Side-chain changes in an antibody Fv against a possible streptomycin 6-kinase

A tryptophan on one of the target's helices stands out at this site, because both antibody chains close around it. The target is the C-terminal portion of a possible streptomycin 6-kinase from Actinomycetes. All structures and outcomes here are computed, and none has been tested by experiment.

Target sequence: MIDPKPYVGDPTYDVLQHMLDHVDRLAADPVGFASRIAGLLGLDRERLRLWLFARCVEGSIDQPRLWHIAAMLHL

Starting Fv: VH: QVQLVQSGAEVKKPGASVKVSCETSGYTFTNYAISWVRQAPGHGLEWMGWIYPLIGFTNYAQKLQGRVTMTTDTSTSTAYMELRSLRSDDTAVYYCARQDGPNIKDSYWGQGTLVTVSS VL: DIQMTQSPSSVSASVGDRVTITCRASQGISNYLAWFQHKPGKAPKLLIYAASNLASGVPSRFSGSGSGTDFTLTISSLQPEDFATYYCQQGYDPRSTFGQGTRLEIK

Here is the predicted structure of the unmutated complex.
């Protein structure tokens, strides 16, 4: 079974948008940034990390920095 | 335990296509990318490309662009690699592998599939 | 694509020897480098990831070092089971590449 993709209105979706809008902060400590936000907002830590990784892989076509962020997130 | 099991050996003529399957088990299929790597006789390992099943994202080696297609079937946890317009220098052992993350932290390999291209 | 150049192309050594194999990237790749051992008829086996981390189940006689463009795999005391071909692989670019390989033979 596949964890569902976050959708508009899903708190995980909103957090992903926020983190990707702050790439410098994200790049500094992606795992820590994600874990802290998940903890503060009561989100599923593993689901957030999975979809953050996926978004970074997808975005790396246009933003090479995201590939390196994905490396730090590695599943 | 993570396991990757590939389809059997194939013999093809130049100009044909081949599609190799890689059935996975022991992990959540969509969470990890599958890479395809080949080795021609007398040559080293050659990275062909990879697919990330969760989002359908693919990346192919530049020399194979236009000739290779990688797909997945999430209902069977199976990855596929199709190589078209085969030439004799495509004769190789083809491997699928789950390589964890861009730094290649863990690596699980299929047993390899021999594809022979001959007249 | 990032080119990975290994040296030497082959090395002949005796059991107990210290063997060093190098890998040079055509551009900086940080520590995004893995080392593999490959024996005929078997799938490649991961030895080192992220340039210097020993993979699970790999003997401590294997070690990796380097960052940027120059990387080294060292076998501190060669064993009979270490005769194989060794490859580096970069993951710095989404289009990964392998080095051409270094064949390690028994003298």
């Amino acid at each position: 079974m596949i964890d569902p993709k976050p959708y508009v209105g899903d708190p995980t979706y909103d957090v992903l948008q926020h983190m990707l809008d702050h790439v410098d902060r994200l790049a500094a400590d992606p795992v820590g940034f994600a874990s802290r936000i998940a903890g503060l907002l009561g989100l599923d830590r593993e689901r957030l990390r999975l979809w953050l990784f996926a978004r970074c892989v997808e975005g790396s076509i246009d933003q090479p920095r995201l590939w390196h962020i994905a490396a730090m997130l590695h599943l | 335990q993570v396991q990757l099991v590939q389809s059997g050996a194939e013999v093809k003529k130049p100009g044909a296509s081949v599609k190799v399957s890689c059935e996975t088990s022991g992990y959540t299929f969509t969470n990890y990318a599958i890479s395809w790597v080949r080795q021609a006789p007398g040559h080293g390992l050659e990275w062909m490309g990879w697919i990330y099943p969760l989002i359908g994202f693919t990346n192919y080696a530049q020399k194979l662009q236009g000739r290779v297609t990688m797909t997945t079937d999430t209902s069977t946890s199976t990855a596929y690699m199709e190589l078209r317009s085969l030439r004799s220098d495509d004769t190789a052992v083809y491997y699928c592998a789950r390589q964890d993350g861009p730094n290649i932290k863990d690596s699980y390999w299929g047993q390899g599939t021999l594809v022979t291209v001959s007249s | 694509d990032i080119q990975m150049t290994q040296s030497p192309s082959s090395v002949s050594a005796s059991v107990g020897d210290r063997v060093t194999i190098t890998c040079r990237a055509s551009q900086g790749i940080s520590n995004y480098l893995a080392w593999f051992q490959h024996k005929p008829g078997k799938a490649p086996k991961l030895l080192i990831y992220a340039a210097s981390n020993l993979a699970s189940g790999v003997p401590s006689r294997f070690s990796g070092s380097g960052s940027g463009t120059d990387f080294t795999l060292t076998i501190s005391s060669l064993q009979p089971e270490d005769f194989a071909t060794y490859y580096c692989q970069q993951g710095y670019d989404p289009r990964s590449t392998f080095g051409q390989g270094t064949r390690l033979e028994i003298k």

Numbering is sequential along each chain. Binder residues carry the label VH or VL, and unlabelled residues belong to the target. The tryptophan is Trp67, part of a largely nonpolar helical surface that also includes Leu50, Trp51, Phe53, Ala54, Val57, Ala70 and Ala71. The starting design is the first lead.

1. VH P102G comes with VL Y92F. VH Pro102, in CDR-H3, rests against Trp67, Ala70 and Ala71, while VL Tyr92, in CDR-L3, touches His68 and makes a backbone hydrogen bond to Trp67. With this pair included, the binder is predicted to underperform the current lead. No reliable pose emerges. Losing proline's ring may loosen the loop, although the lost tyrosine hydroxyl could also matter.

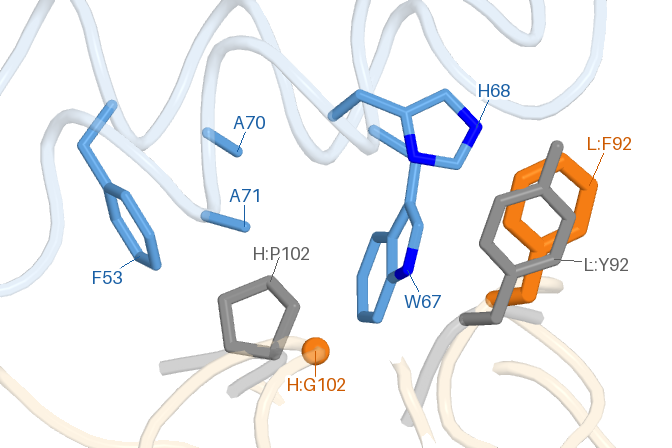
VH P102G and VL Y92F near Trp67, His68 and Ala70, with old side chains gray, new ones orange and target residues blue. Throughout, dashed lines are the polar contacts of just the one model drawn; a bond that most other predictions lack is treated as absent in the text.

2. VH Y32I and VH I55L are made together. VH Tyr32, in CDR-H1, touches Leu75, and VH Ile55, in CDR-H2, lies against Trp51, Ala54 and Glu58. The model says the pair weakens the interface. The binder's placement becomes uncertain. Both replacements are hydrophobic, so shape may matter at one position or both.

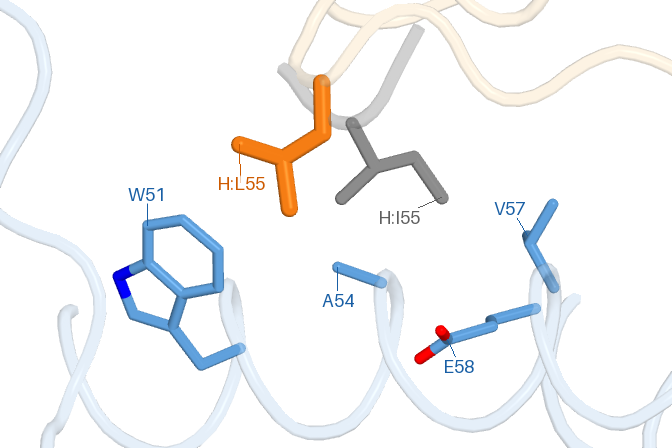
VH I55L beside Trp51, Ala54 and Glu58.

3. VH P102K replaces the proline that meets Trp67, Ala70 and Ala71. If this mutation were made, predicted binding would be severely compromised. The variant finds no dependable pose, plausibly because a long, charged side chain suits this snug, nonpolar patch poorly.

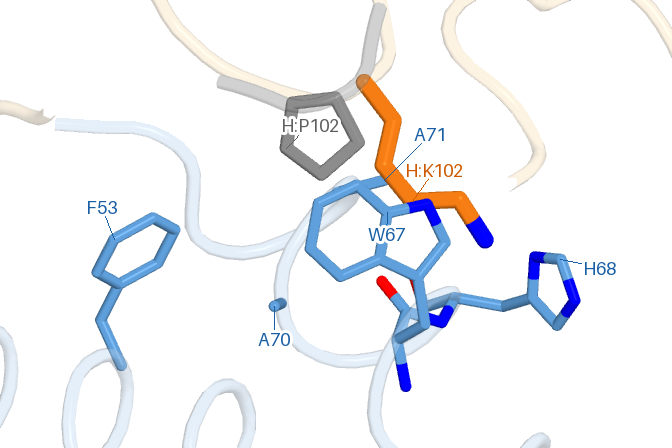
VH P102K laid onto the earlier design's pose, near Trp67, Ala70 and Ala71.

4. VH Y32F removes the hydroxyl from the ring touching Leu75, and VH L54R replaces a CDR-H2 leucine that contacts Leu50 and Trp51. As long as both are present, the binder is expected to trail the current lead. Its new contacts cannot be resolved. A charge against two hydrophobic residues is a likely cost, but neither mutation is tested alone.

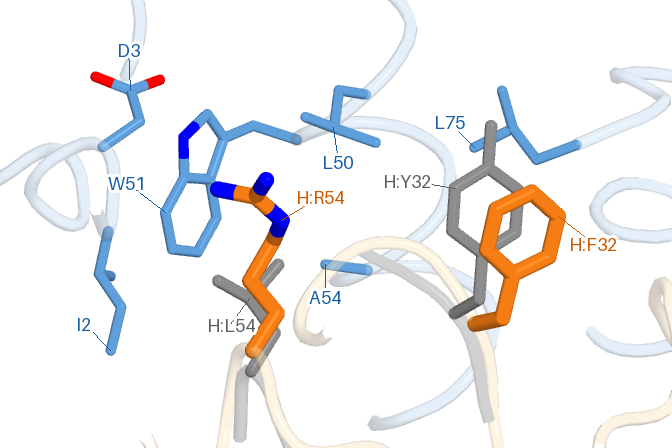
VH L54R and VH Y32F with Leu50, Trp51 and Leu75.

5. VH P102E puts an acid in place of the proline against Trp67, Ala70 and Ala71. The model says this greatly weakens the interface. No trustworthy pose remains. Since lysine fares similarly, the sign of the charge seems less important than losing a compact, nonpolar ring.

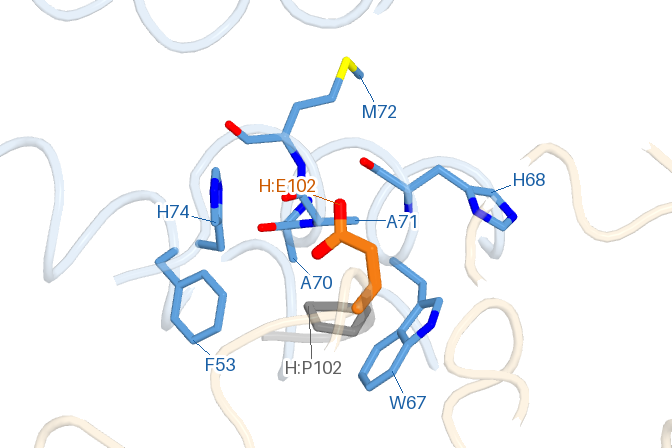
VH P102E superposed on the earlier design's pose, near Trp67, Ala70 and Ala71.

6. VH Y32L changes the contact with Leu75, while VH Y52A trims a CDR-H2 ring that lies across Phe53, Ala54 and Val57. With these mutations, binding would probably suffer badly. The complex is poorly defined. Alanine presumably leaves a gap over the helix, though the leucine may share the blame.

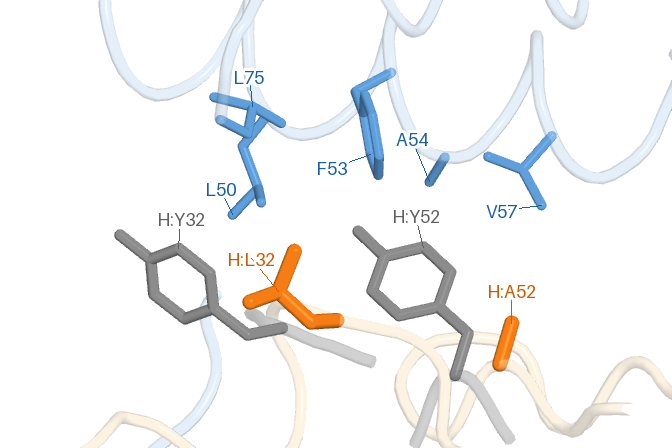
VH Y52A and VH Y32L with Phe53, Ala54, Val57 and Leu75.

7. VL G91F and VL D93S both alter CDR-L3. VL Gly91 hydrogen-bonds to Trp67 through its backbone, and VL Asp93 only grazes that residue. Carrying both, the binder is predicted to fall behind the current lead. Its position is unresolved. A phenyl ring may be too bulky beside that hydrogen bond, but the serine's effect cannot be separated.

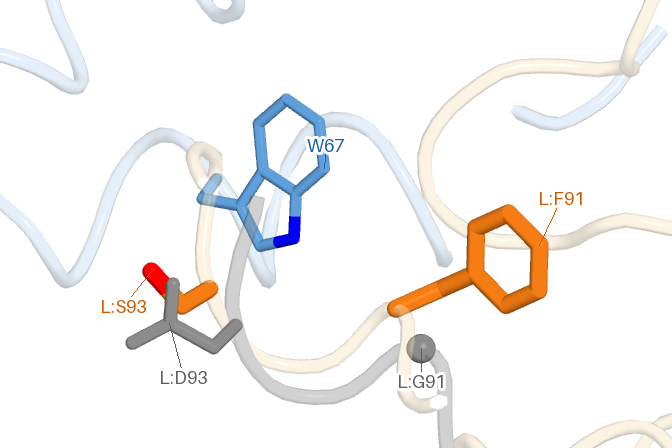
VL G91F and VL D93S beside Trp67.

8. VH N103Y accompanies VL P94E. VH Asn103, in CDR-H3, brushes Ala71 and His74, and VL Pro94, in CDR-L3, sits against Trp67. The model indicates a weaker interface. No convincing pose appears. Exchanging proline for a charge beside the indole could be responsible, as could the bulk of tyrosine.

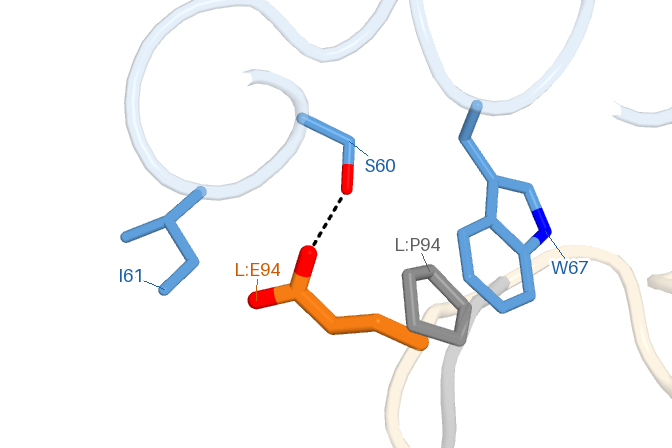
VL P94E with Ser60, Ile61 and Trp67.

9. VH P102R substitutes arginine for the proline touching Trp67, Ala70 and Ala71. If it were made, binding would probably be much poorer. Again the binder cannot be placed reliably. Together with glycine, lysine and glutamate, this suggests that proline supplies both close packing and a useful loop shape.

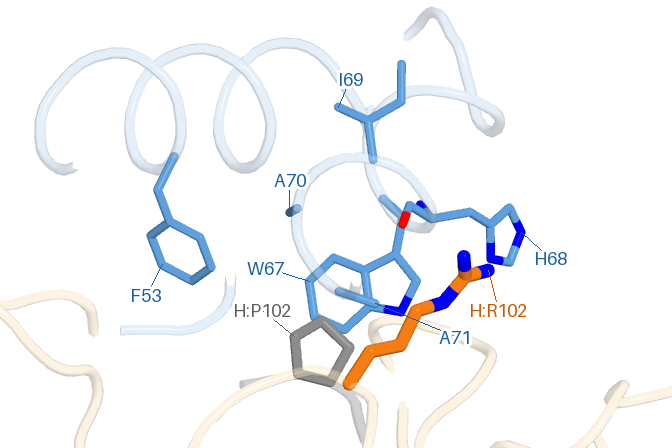
VH P102R overlaid on the earlier design's pose, near Trp67, Ala70 and Ala71.

10. VH W50Y shrinks a CDR-H2 ring that contacts Val57 and Trp67. With tyrosine here, the binder is expected to underperform the current lead. The pose is uncertain. The broader indole may fill space or support neighboring loops in a way that tyrosine cannot.

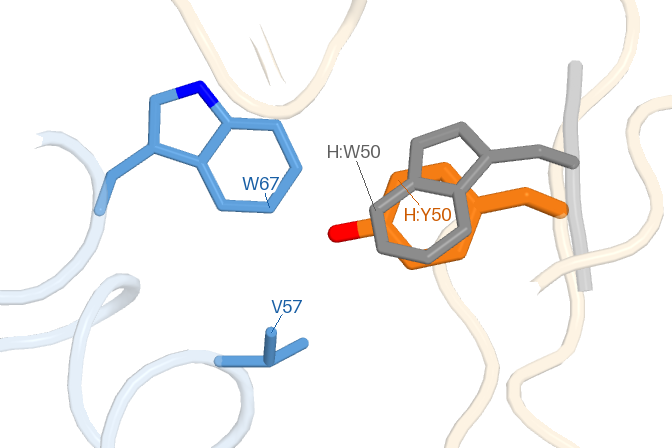
VH W50Y beside Val57 and Trp67.

11. VH I55L is paired with VH D100Y. The isoleucine meets Trp51, Ala54 and Glu58, while the CDR-H3 aspartate just reaches Leu75. The model says the interface is weakened. No dependable contacts can be read. Both variants containing VH I55L lose ground, hinting that isoleucine's branching fits better, but each carries a second mutation.

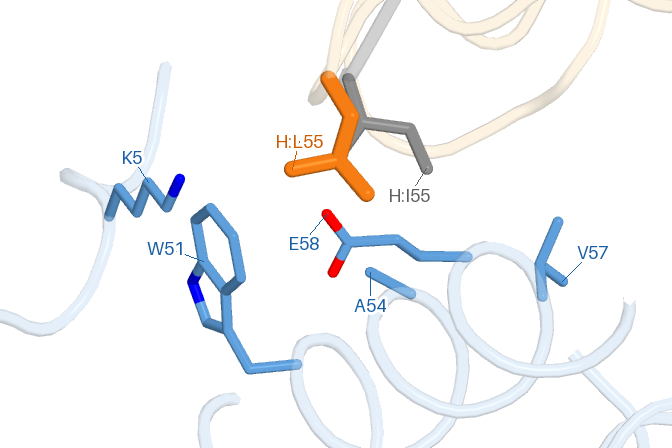
VH I55L with Trp51, Ala54, Val57 and Glu58.

12. VL D93R reverses the charge of a residue that grazes Trp67. If this mutation were made, binding would probably improve, and the variant becomes the current lead. Arginine lightly touches Trp67 and His68, while VH Ile55 loses contact with Glu58. These contacts do not explain the gain, though a more favorable overall charge might.

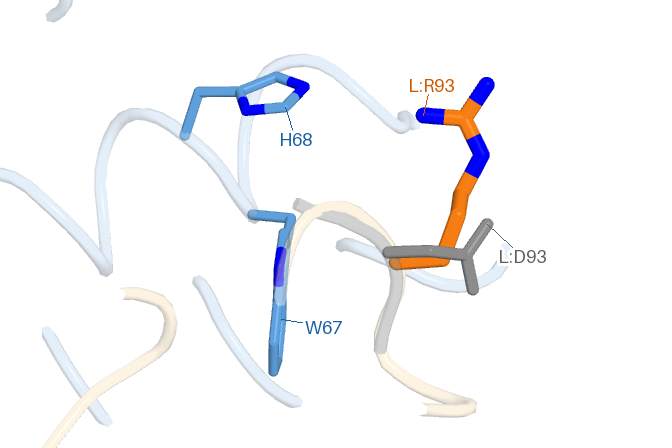
VL D93R near Trp67 and His68.

13. VH F57L changes a CDR-H2 ring that, in the current lead, contacts Val57, Glu58 and Ile61. With leucine included, the binder is predicted to outbind that lead, and the mutation is kept. Leucine touches only Val57, and VH Ile55 regains Glu58. The smaller side chain may let the loop settle better against the helix.

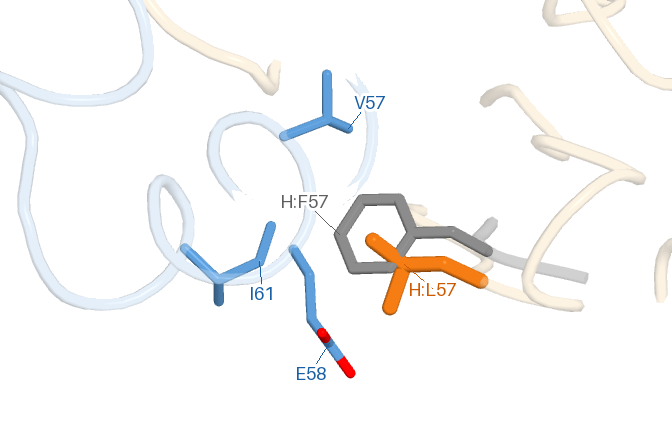
VH F57L with Val57, Glu58 and Ile61.

14. VH T30D comes with VH G101D. The CDR-H1 threonine rests on Ile2, and the CDR-H3 glycine skims His74. The model says the pair weakens the interface, so the current lead stands. VH Asp30 holds no steady contact, and VH Asp101 lies against Trp67. VH Asn103 now packs against Ala71 and hydrogen-bonds to its backbone. Losing Ile2, or placing a charge beside the indole, may outweigh those additions.

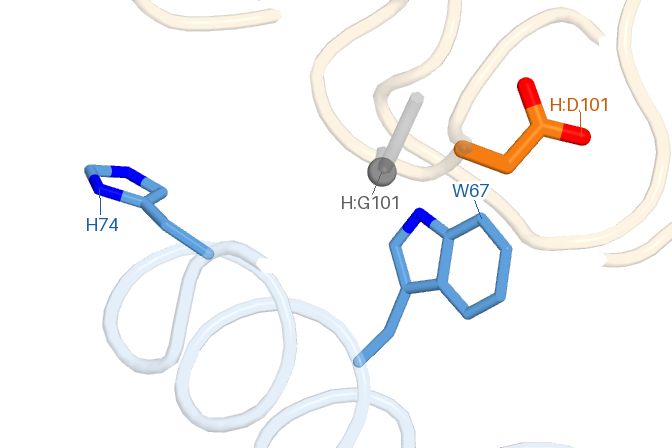
VH G101D with Trp67 and His74.

15. VH G56R changes a CDR-H2 glycine with no lasting target contact, and VH G101F replaces the glycine skimming His74. If both were made, binding would probably improve, and both are carried forward. VH Arg56 makes no steady contact, whereas VH Phe101 packs against Trp67. VH Pro102 gains Phe53, and VH Asn103 makes the same Ala71 contacts as in variant 14. VH Trp50 loses Val57, and VL Pro94 loses a contact with Ile61. An aromatic ring plausibly suits Trp67 better than aspartate does, although the arginine may also contribute.

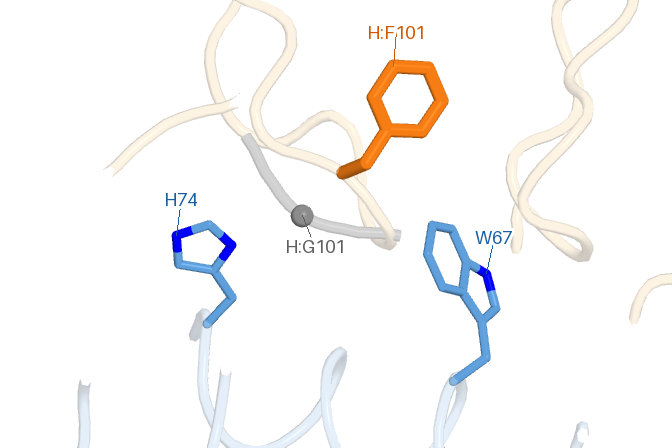
VH G101F with Trp67 and His74.

16. VH N103I replaces the asparagine now hydrogen-bonded to the Ala71 backbone, and VL G91T replaces the glycine whose backbone bonds to Trp67. With both included, the binder is predicted to outbind the current lead, and both are retained. VH Ile103 gives up the hydrogen bond and only brushes Ala71, while VL Thr91 keeps its bond. VH Phe101 extends to Phe53 and Val57, and VH Asp100 packs against His74. CDR-H3 may be seated better, but neither mutation can be credited alone.

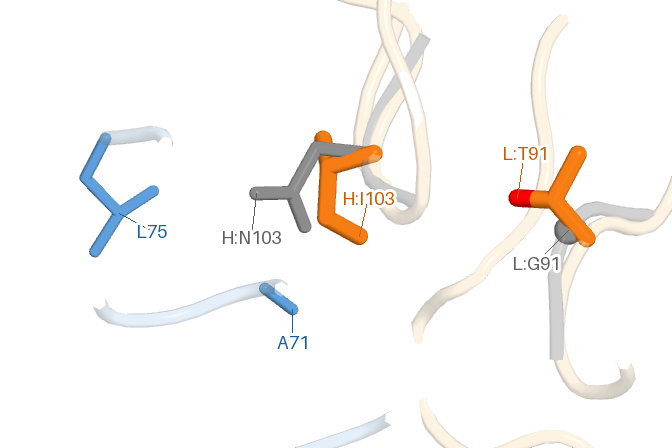
VH N103I and VL G91T with Ala71 and Leu75.

Variant 16 is the best design overall, with a confidently modelled interface and predicted binding far better than the start. It carries VH G56R, F57L, G101F and N103I, together with VL G91T and D93R.

Final Fv: VH: QVQLVQSGAEVKKPGASVKVSCETSGYTFTNYAISWVRQAPGHGLEWMGWIYPLIRLTNYAQKLQGRVTMTTDTSTSTAYMELRSLRSDDTAVYYCARQDFPIIKDSYWGQGTLVTVSS VL: DIQMTQSPSSVSASVGDRVTITCRASQGISNYLAWFQHKPGKAPKLLIYAASNLASGVPSRFSGSGSGTDFTLTISSLQPEDFATYYCQQTYRPRSTFGQGTRLEIK

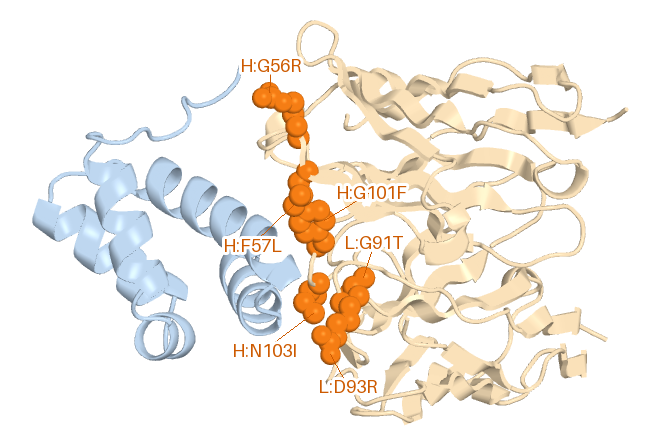
The final complex, with the target pale blue, the binder pale orange and side chains that differ from the start as orange spheres.

For this target, the predictions favor nonpolar rings around Trp67: VH Trp50, VH Phe101, VH Pro102 and VL Pro94, alongside backbone hydrogen bonds from VL Thr91 and VL Tyr92. The surface from Leu50 to Val57 is best covered by aromatic VH Tyr52 and aliphatic VH Leu54, VH Ile55 and VH Leu57. Polar contacts belong at the histidines, where VL Tyr32 hydrogen-bonds to His68 and VH Asp100 to His74. VH Tyr32 also rests on His74, VH Thr30 and VH Thr74 touch Ile2, and arginine is favored over aspartate at the peripheral VL position 93.

The predictions argue most strongly against a charged replacement for VH Pro102, and also against tyrosine in place of VH Trp50. With less certainty, because the mutations come in pairs, they discourage trimming VH Tyr52, placing a bulky ring at VL position 91, or adding charge against the nonpolar surface at VH positions 54 and 101 or VL position 94.